# Tuning a minibinder against a Corynebacterium BIG2 domain-containing protein

The target is a BIG2 domain-containing protein from Corynebacterium.

Target sequence: MKRFGALLLTTLTLTLPTACTNESEVDFEAPVYVTVDSLDGAKVTITKHQPLVVPVGENLDADAWTEGSVDNETVAAFEPGPSFHAVGVGTTSAQLTNPDTGEVYTFTLVAK

Starting binder sequence: MSIEEQLKMDKRMAKQMRSIDVLRYFYIYFRRQVEAGNPKYKEAYKEAAEIFLEVLLKRLEEQ

This is the structural model for those sequences.
Amino acid sequence: MKRFGALLLTTLTLTLPTACTNESEVDFEAPVYVTVDSLDGAKVTITKHQPLVVPVGENLDADAWTEGSVDNETVAAFEPGPSFHAVGVGTTSAQLTNPDTGEVYTFTLVAK
Amino acid sequence: MSIEEQLKMDKRMAKQMRSIDVLRYFYIYFRRQVEAGNPKYKEAYKEAAEIFLEVLLKRLEEQ
């Protein structure tokens, strides 16, 4: 009995995947990175598997980046890190406040 | 963006992320590597997982 399966306790699930399964068609998915220098006025496309990640520093520096918002929360959501992930399909304005300067970056999220 | 370009971006950006988020992306990429059926993407996810793990290990060595 495998204790090391990923999502399922069995190796392949209850059915056998074949060459016609959807597993071979999964694209490589990675976050969309936008630095603060490029964030204001940006239009960023996100998906369920590809959030917007704004790299602002490790640990203590990044922990201060807690002020993010999204105008339409049915489309996207903010998380500390800071990052913004898709909730549904649509377009919304979003904001992130720089805790060091007080500057507010306003940008557009297009969730697919 | 090509897989190679994306992995270079991951390597650069992971250094600018919280350690907890670096660990989270290691885990995400590790799971995707296990789940991927396409060998090209399986290998790419393995490399991505290793990029994030290397950042964590280096930070621990510098403690």

All structures and effects on binding described here come from a computer model's assessment of the interface, not from measurement.

## 1. I28→F

Changing I28→F in the binder's second helix gives a higher predicted affinity. The isoleucine has no stable contact with the target, whereas the phenylalanine lies against target E29, A30, P31 and H49. The larger, flat ring probably reaches a surface that isoleucine cannot, and proline is a common partner for aromatic rings.

Neighbouring contacts shift too. Binder Y29 settles onto target A30 and P31, binder M17 moves from target V53 to Y33, and binder R18 and R32 each lose a hydrogen bond to the target backbone. This variant becomes the best design so far.

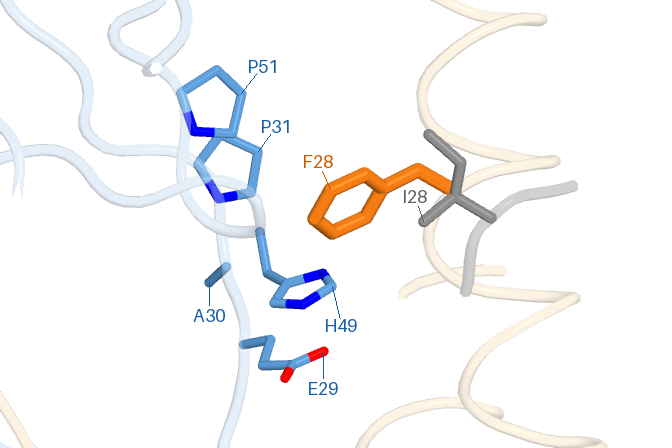
Binder I28→F beside target E29, A30, P31, H49 and P51, with the old side chain in gray, the new one in orange and target residues in blue. In every panel, a dashed line is a polar contact in that particular model; the discussion ignores those that don't recur across predictions.

## 2. F28→Y, Y41→R and Y45→D

This variant combines F28→Y in binder helix 2 with Y41→R and Y45→D in helix 3, and its predicted affinity is lower. Beforehand, binder Y41 covers target V26, D27 and F28, while binder Y45 touches target F28 and hydrogen-bonds to the backbone of target E29. Neither charged replacement keeps a lasting contact.

The binder also sits differently, with its new Y28 against the target's own F28 and hydrogen-bonded to that residue's backbone. Losing two aromatic rings from helix 3 is a plausible cause, but the three changes cannot be separated.

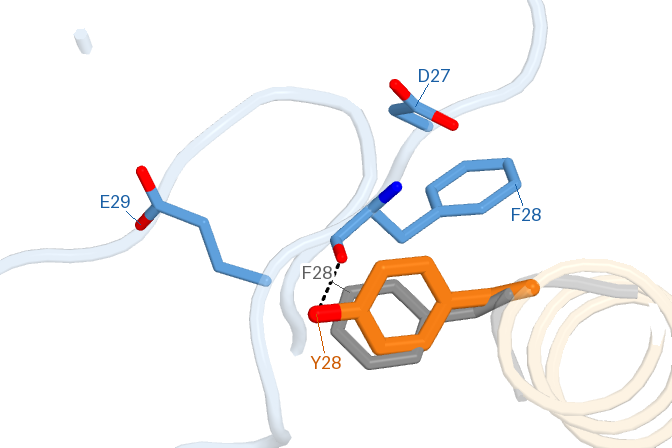
Binder F28→Y near target D27, F28 and E29, with the old binder overlaid on the new pose.

## 3. M17→Q

With M17→Q, in the loop after the binder's first helix, predicted affinity is much lower. The methionine rests on target Y33, and with glutamine the model can no longer place the binder reliably. The two side chains are similar in length, which suggests that the problem is a polar amide at a nonpolar contact.

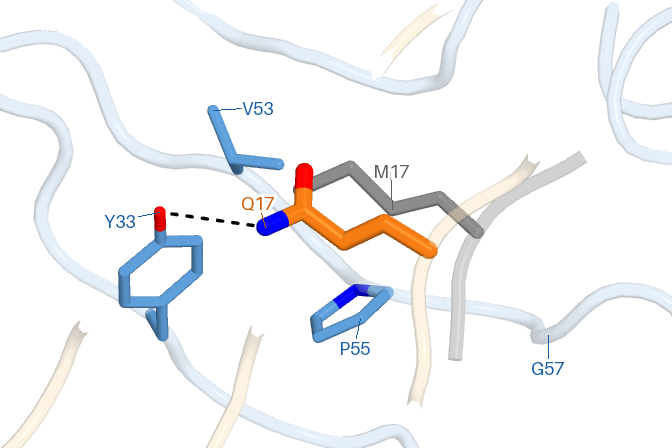
Binder M17→Q with target Y33, V53, P55 and G57.

## 4. Q16→T

Predicted affinity falls sharply with Q16→T in the same binder loop. Q16 makes a backbone-to-backbone hydrogen bond with target G57, while the variant has no dependable bound arrangement. A side chain can affect even a backbone contact: threonine branches close to the main chain and may favor a different loop shape.

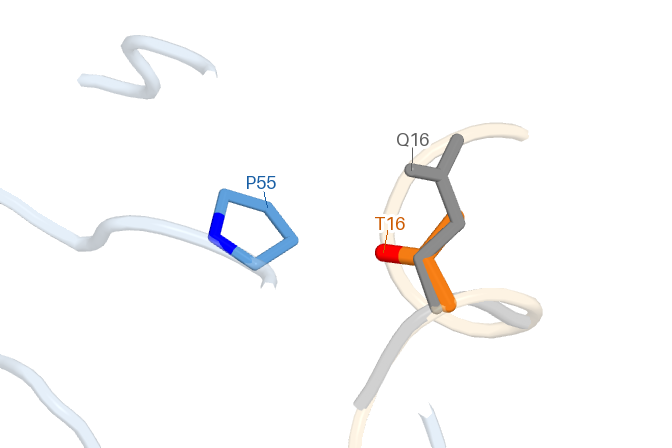
Binder Q16→T near target P55, with the variant overlaid on the earlier pose.

## 5. Y45→H

The change Y45→H in binder helix 3 leaves predicted affinity far lower. Tyrosine does two jobs here, leaning on target F28 and hydrogen-bonding to the backbone of target E29. Histidine is shorter and more polar, so it probably cannot do both, although the variant's placement is too uncertain to show what is lost.

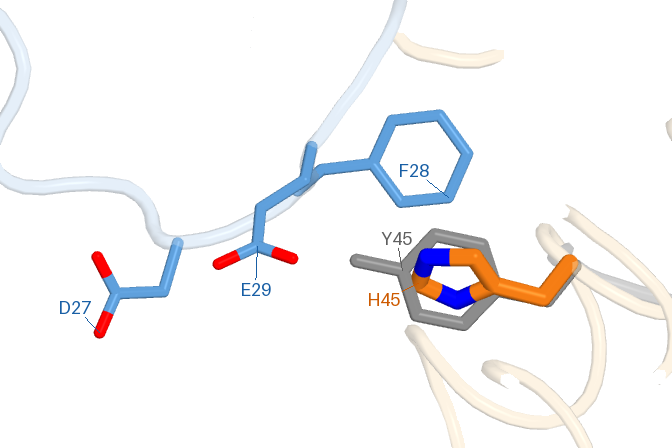
Binder Y45→H with target D27, F28 and E29, shown in the earlier pose.

## 6. R18→Q, F28→V and R32→K

Together, R18→Q in the binder loop and F28→V and R32→K in helix 2 lower the predicted affinity. In the best design so far, binder R18 and R32 form salt bridges with target D63 and E29 respectively, and binder F28 covers the patch around target P31.

The variant has no clear docking position. Glutamine removes a charge, valine removes the ring, and lysine keeps its charge but alters its geometry. Any of these could contribute.

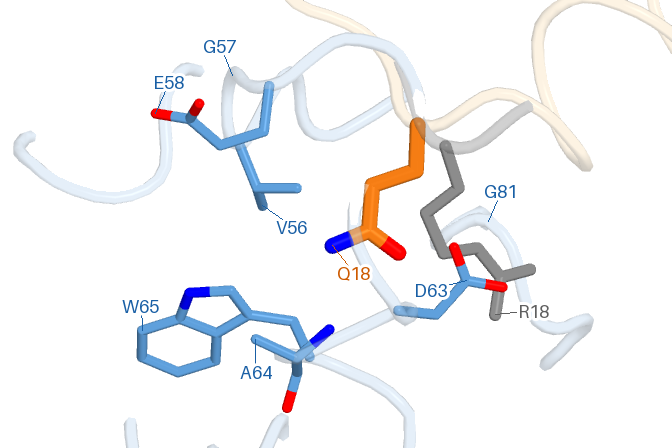
Binder R18→Q with target residues including E58, D63, W65 and G81.

## 7. D10→N

In binder helix 1, D10→N makes predicted affinity much lower. The aspartate hydrogen-bonds to target Y33, and with asparagine the model finds no convincing complex. Since the size barely changes, one reading is that this site depends on a well-placed carboxylate, which accepts a hydrogen bond from a tyrosine hydroxyl more strongly than a neutral amide does.

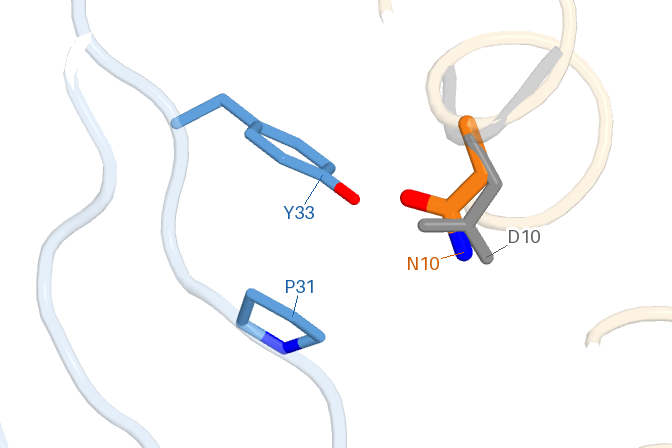
Binder D10→N beside target P31 and Y33, superimposed on the earlier pose.

## 8. I3→K, D10→A and F28→D

When I3→K and D10→A in binder helix 1 accompany F28→D in helix 2, predicted affinity is far lower. Three contacts are affected at once: binder I3 against target F28, binder D10 bonded to target Y33, and the binder's ring on target E29, A30, P31 and H49.

No reliable binding mode remains. Two hydrophobic side chains have become charged, and the new aspartate could be repelled by target E29, but each change's share of the loss is unknown.

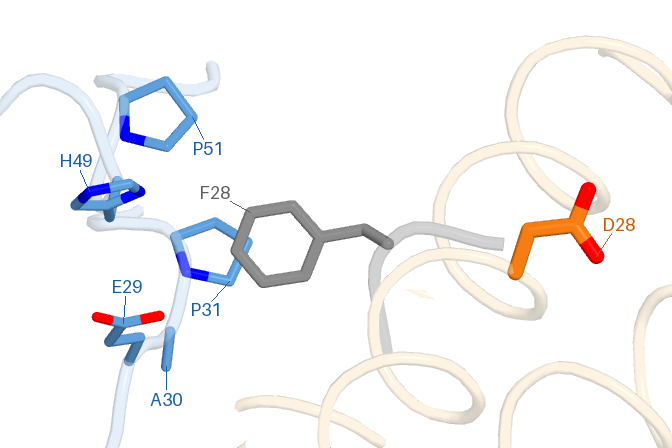
Binder F28→D with target E29, A30, P31, H49 and P51, shown in the earlier pose.

## 9. Q6→R

A large drop in predicted affinity follows Q6→R in binder helix 1. The glutamine fits against target F28 and A30, a reminder that polar residues can also supply packing. The arginine variant cannot be positioned with confidence, perhaps because a longer, charged side chain is hard to accommodate against these nonpolar residues.

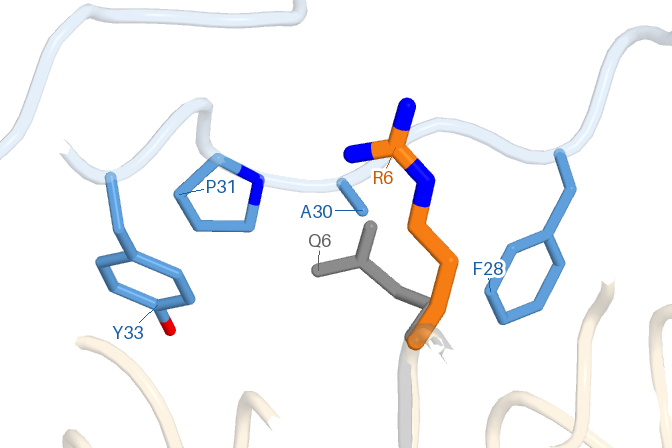
Binder Q6→R near target F28, A30, P31 and Y33, overlaid on the earlier pose.

## 10. Q16→H

The binder loop variant Q16→H has a much lower predicted affinity. The model does not settle on a complex, so the backbone hydrogen bond to target G57 can no longer be traced. Histidine lacks threonine's branch next to the backbone, so that feature cannot explain both results. Glutamine's slender, flexible side chain may simply suit this loop better than either.

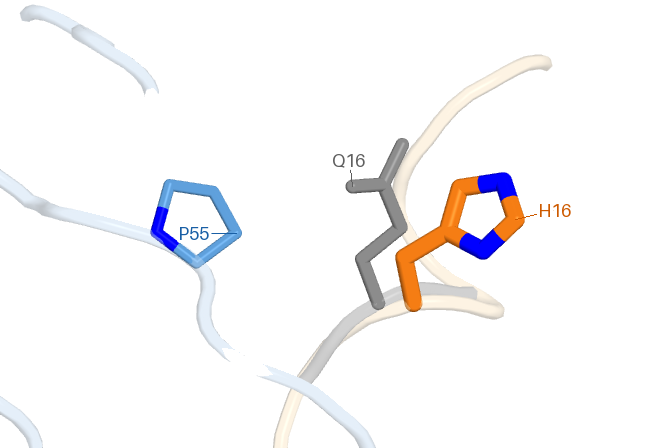
Binder Q16→H beside target P55, shown in the earlier pose.

## 11. M13→F, R24→M and Y25→L

Predicted affinity is higher when M13→F in binder helix 1 is combined with R24→M and Y25→L in helix 2. Binder F13 touches the same target residues as the methionine did: Y33, T35 and P55. Binder M24 gives up the arginine's salt bridge to target E79 and has no consistent contact in this variant. Binder L25 keeps target P31 but loses V53, and binder F28 loses target H49.

These contacts, mostly losses, do not explain the gain. A rigid ring at position 13 may fit its patch better, but no variant tests that alone. All three changes are carried forward in the best design so far.

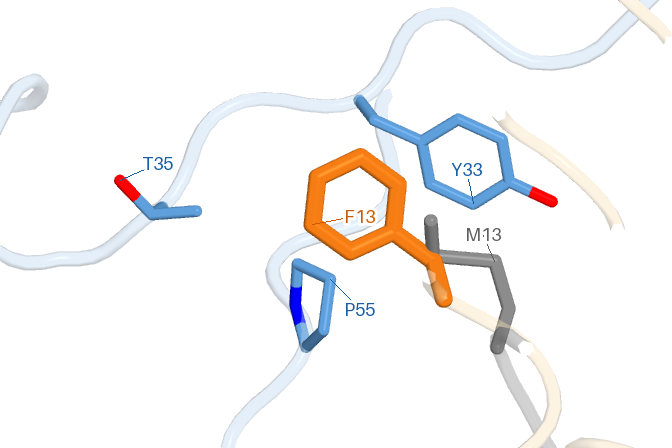
Binder M13→F with target Y33, T35 and P55.

## 12. M17→W

Making M17→W in the binder loop greatly lowers predicted affinity. The methionine now lies against both target Y33 and V53, whereas the tryptophan variant has no trustworthy placement. Taken with the glutamine result, this suggests that the site needs a side chain that is both nonpolar and slim.

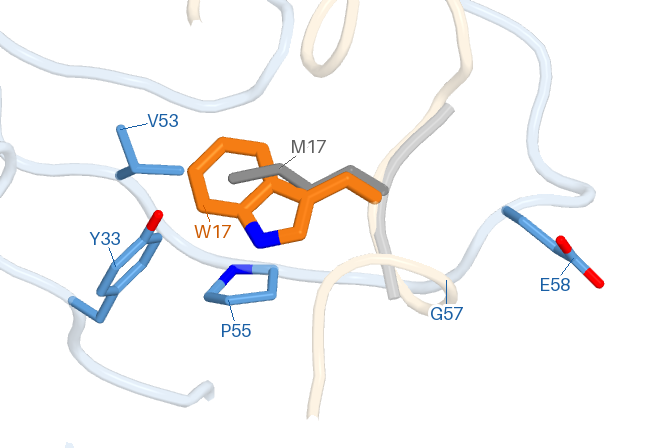
Binder M17→W near target Y33, V53 and P55, superimposed on the earlier pose.

## 13. L25→R

With L25→R in binder helix 2, predicted affinity is far lower. Leucine simply rests on target P31. Arginine touches target A30 and P31 and hydrogen-bonds to the backbones of target E29 and H49, but it does so with the binder docked differently. The original arrangement probably cannot house a long, charged side chain here, and extra hydrogen bonds in another arrangement need not repay that loss.

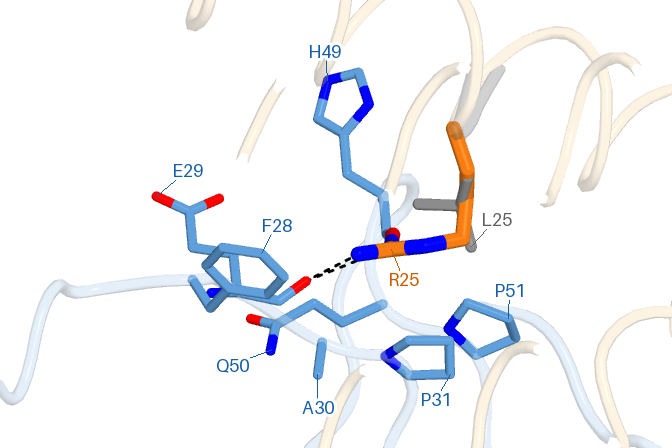
Binder L25→R with target E29, A30, P31 and H49, with the old binder overlaid on the new pose.

## 14. D21→I

The change D21→I, early in binder helix 2, makes predicted affinity much higher. Aspartate touches only target G81, while isoleucine also reaches target V53. The likely benefit is that a hydrophobic contact replaces a charge that is costly to shield from water.

The adjacent loop engages more closely as well. Binder Q16 meets target P55, and binder R18 gains contact with target P80 and a backbone-to-backbone hydrogen bond with target G81. Binder Q6 loses a hydrogen bond to the backbone of target P31. This variant is now the best design so far.

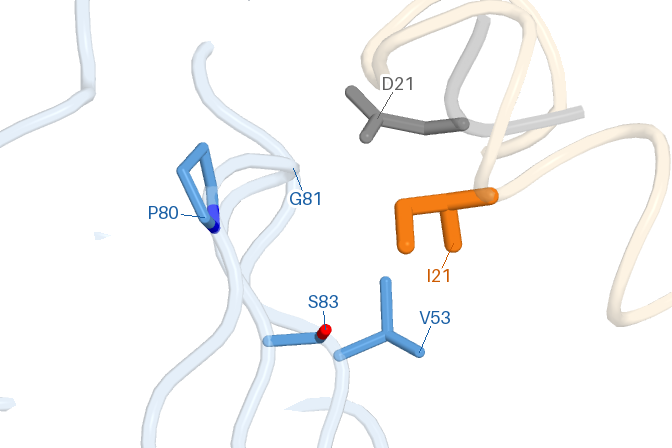
Binder D21→I with target V53, P80, G81 and S83.

## 15. I21→E, L25→F and R31→L

Three changes in binder helix 2, I21→E, L25→F and R31→L, give a much lower predicted affinity. Before them, binder I21 contacts target V53 and G81, binder L25 contacts target P31, and binder R31 has no regular partner on the target. Afterwards the binder's position is unresolved. Returning an acid to position 21 is a reasonable suspect, given the previous variant, but the other two changes may matter too.

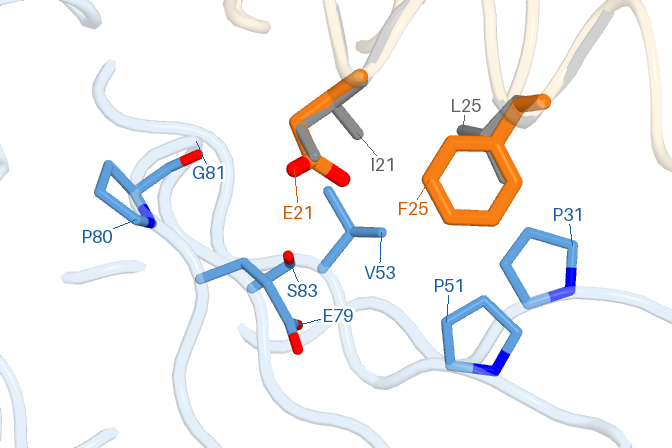
Binder I21→E and L25→F near target P31, P51, V53 and G81, shown in the earlier pose.

## 16. E54→K

Predicted affinity drops steeply with E54→K in binder helix 3. Neither side chain makes a lasting contact with the target. Elsewhere, binder L25 gains target V53, and binder R32 trades packing against target E29 for a hydrogen bond to the backbone of target H49. These small shifts do not explain the result. The charge reversal might disturb the binder itself, but that is conjecture.

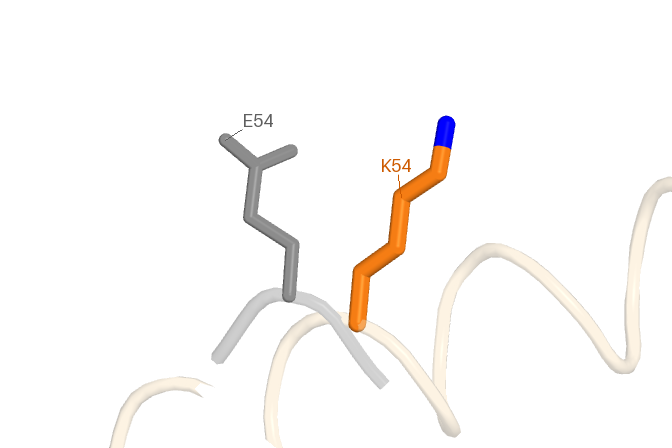
Binder E54→K, with no target residue near enough to be drawn.

## 17. D10→E

Lengthening an acid in binder helix 1, D10→E, leaves predicted affinity much lower. Glutamate keeps the hydrogen bond to target Y33 and also presses against that residue, as does binder M17. In the loop, binder Q16 loses target E58, and binder R18 exchanges packing against target A62 and D63 for hydrogen bonds to the backbones of target A62 and A64.

The contacts offer no clear cause, though the extra methylene may nudge the binder out of its best fit. Alongside D10→N, the result suggests that both charge and length matter here.

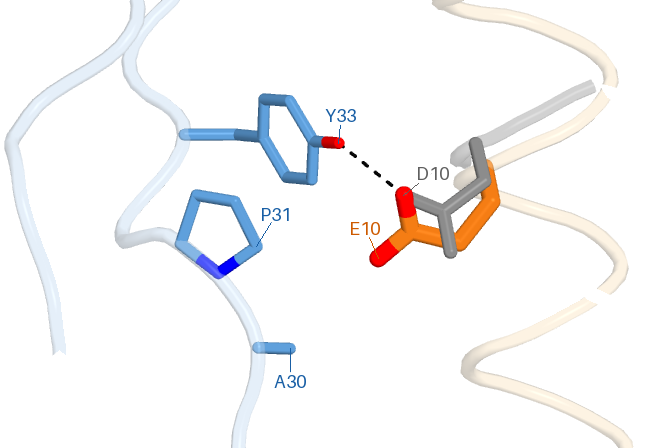
Binder D10→E with target A30, P31 and Y33.

## 18. I20→L

The variant I20→L, in binder helix 2, has a far lower predicted affinity. Both isomers only graze target P80, so direct contact does not account for the difference. Binder M17 gains target Y33 and binder L25 gains target V53, while binder Q16 loses target E58 and binder R18 loses its packing against target A62 and D63. Isoleucine may help to position the neighbouring loop.

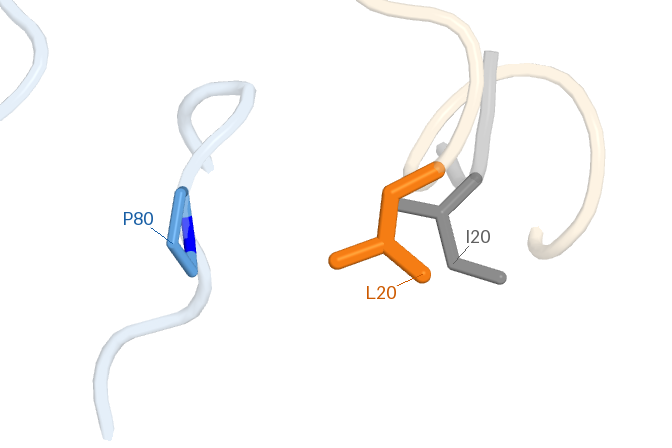
Binder I20→L beside target P80.

## 19. F28→I

Restoring the starting residue in binder helix 2, F28→I, makes predicted affinity much lower. The phenylalanine spans target E29, A30, P31 and P51. Isoleucine instead touches target F28, with the binder in a different orientation. This agrees with the first variant and suggests that the ring helps to hold the binder in place, even after the other gains.

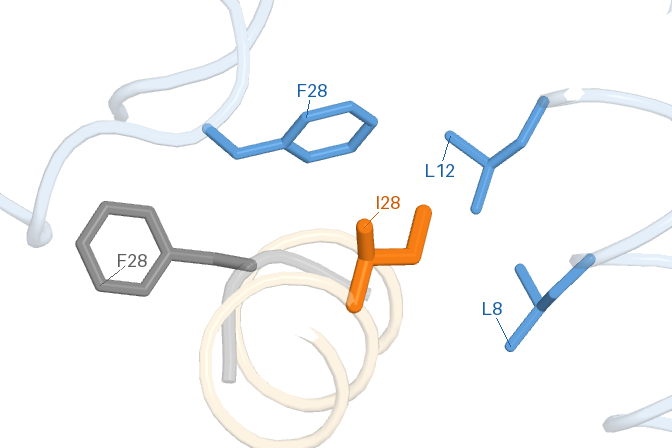
Binder F28→I with target L8, L12 and F28, with the old binder overlaid on the new pose.

## The final design

The best design overall is variant 14, which carries M13→F, D21→I, R24→M, Y25→L and I28→F. Its predicted affinity is much higher than that of the starting binder, and its interface is modelled with confidence.

Final binder sequence: MSIEEQLKMDKRFAKQMRSIIVLMLFYFYFRRQVEAGNPKYKEAYKEAAEIFLEVLLKRLEEQ

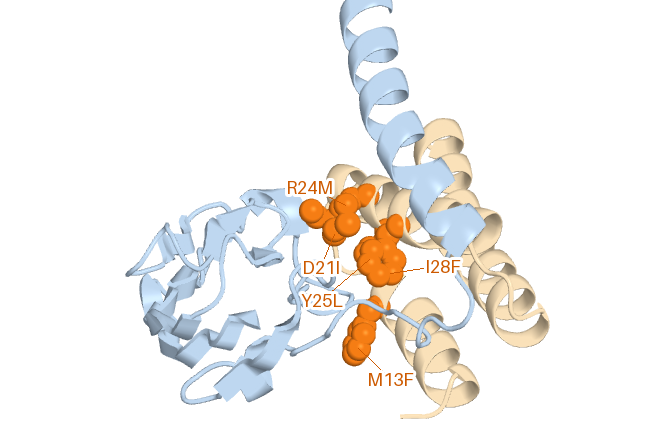
The whole final complex, with the target in pale blue, the binder in pale orange and side chains that differ from the start as orange spheres.

## What this target wants from a binder

The predictions favor largely nonpolar and aromatic cover for the target stretch from F28 to P31. Binder I3, Q6, Y41, A44 and Y45 gather around target F28, with Y45 also hydrogen-bonding to the backbone of target E29. Binder L25, F28 and Y29 meet target P31, and binder R32 forms a salt bridge with target E29. Phenylalanine at binder position 28 has the most direct support, since it is tested in both directions.

Around target Y33, V53 and P55, the model prefers a short acid at binder position 10, a slim hydrophobic residue at 17 and isoleucine at 21. Binder F13 lies on target Y33, T35 and P55, and binder M24 ends up against target P51, although these two and L25 are supported only as a group. In the binder loop, Q16 and R18 bond to the target backbone, and R18 also pairs with target D63.

The predictions argue against charge at binder positions 21 and 25, arginine at 6, threonine or histidine at 16, a polar or bulky residue at 17, and histidine at 45. They also favor keeping binder D10, I20 and E54, where even a conservative change, or one away from the interface, brings a large loss of predicted affinity.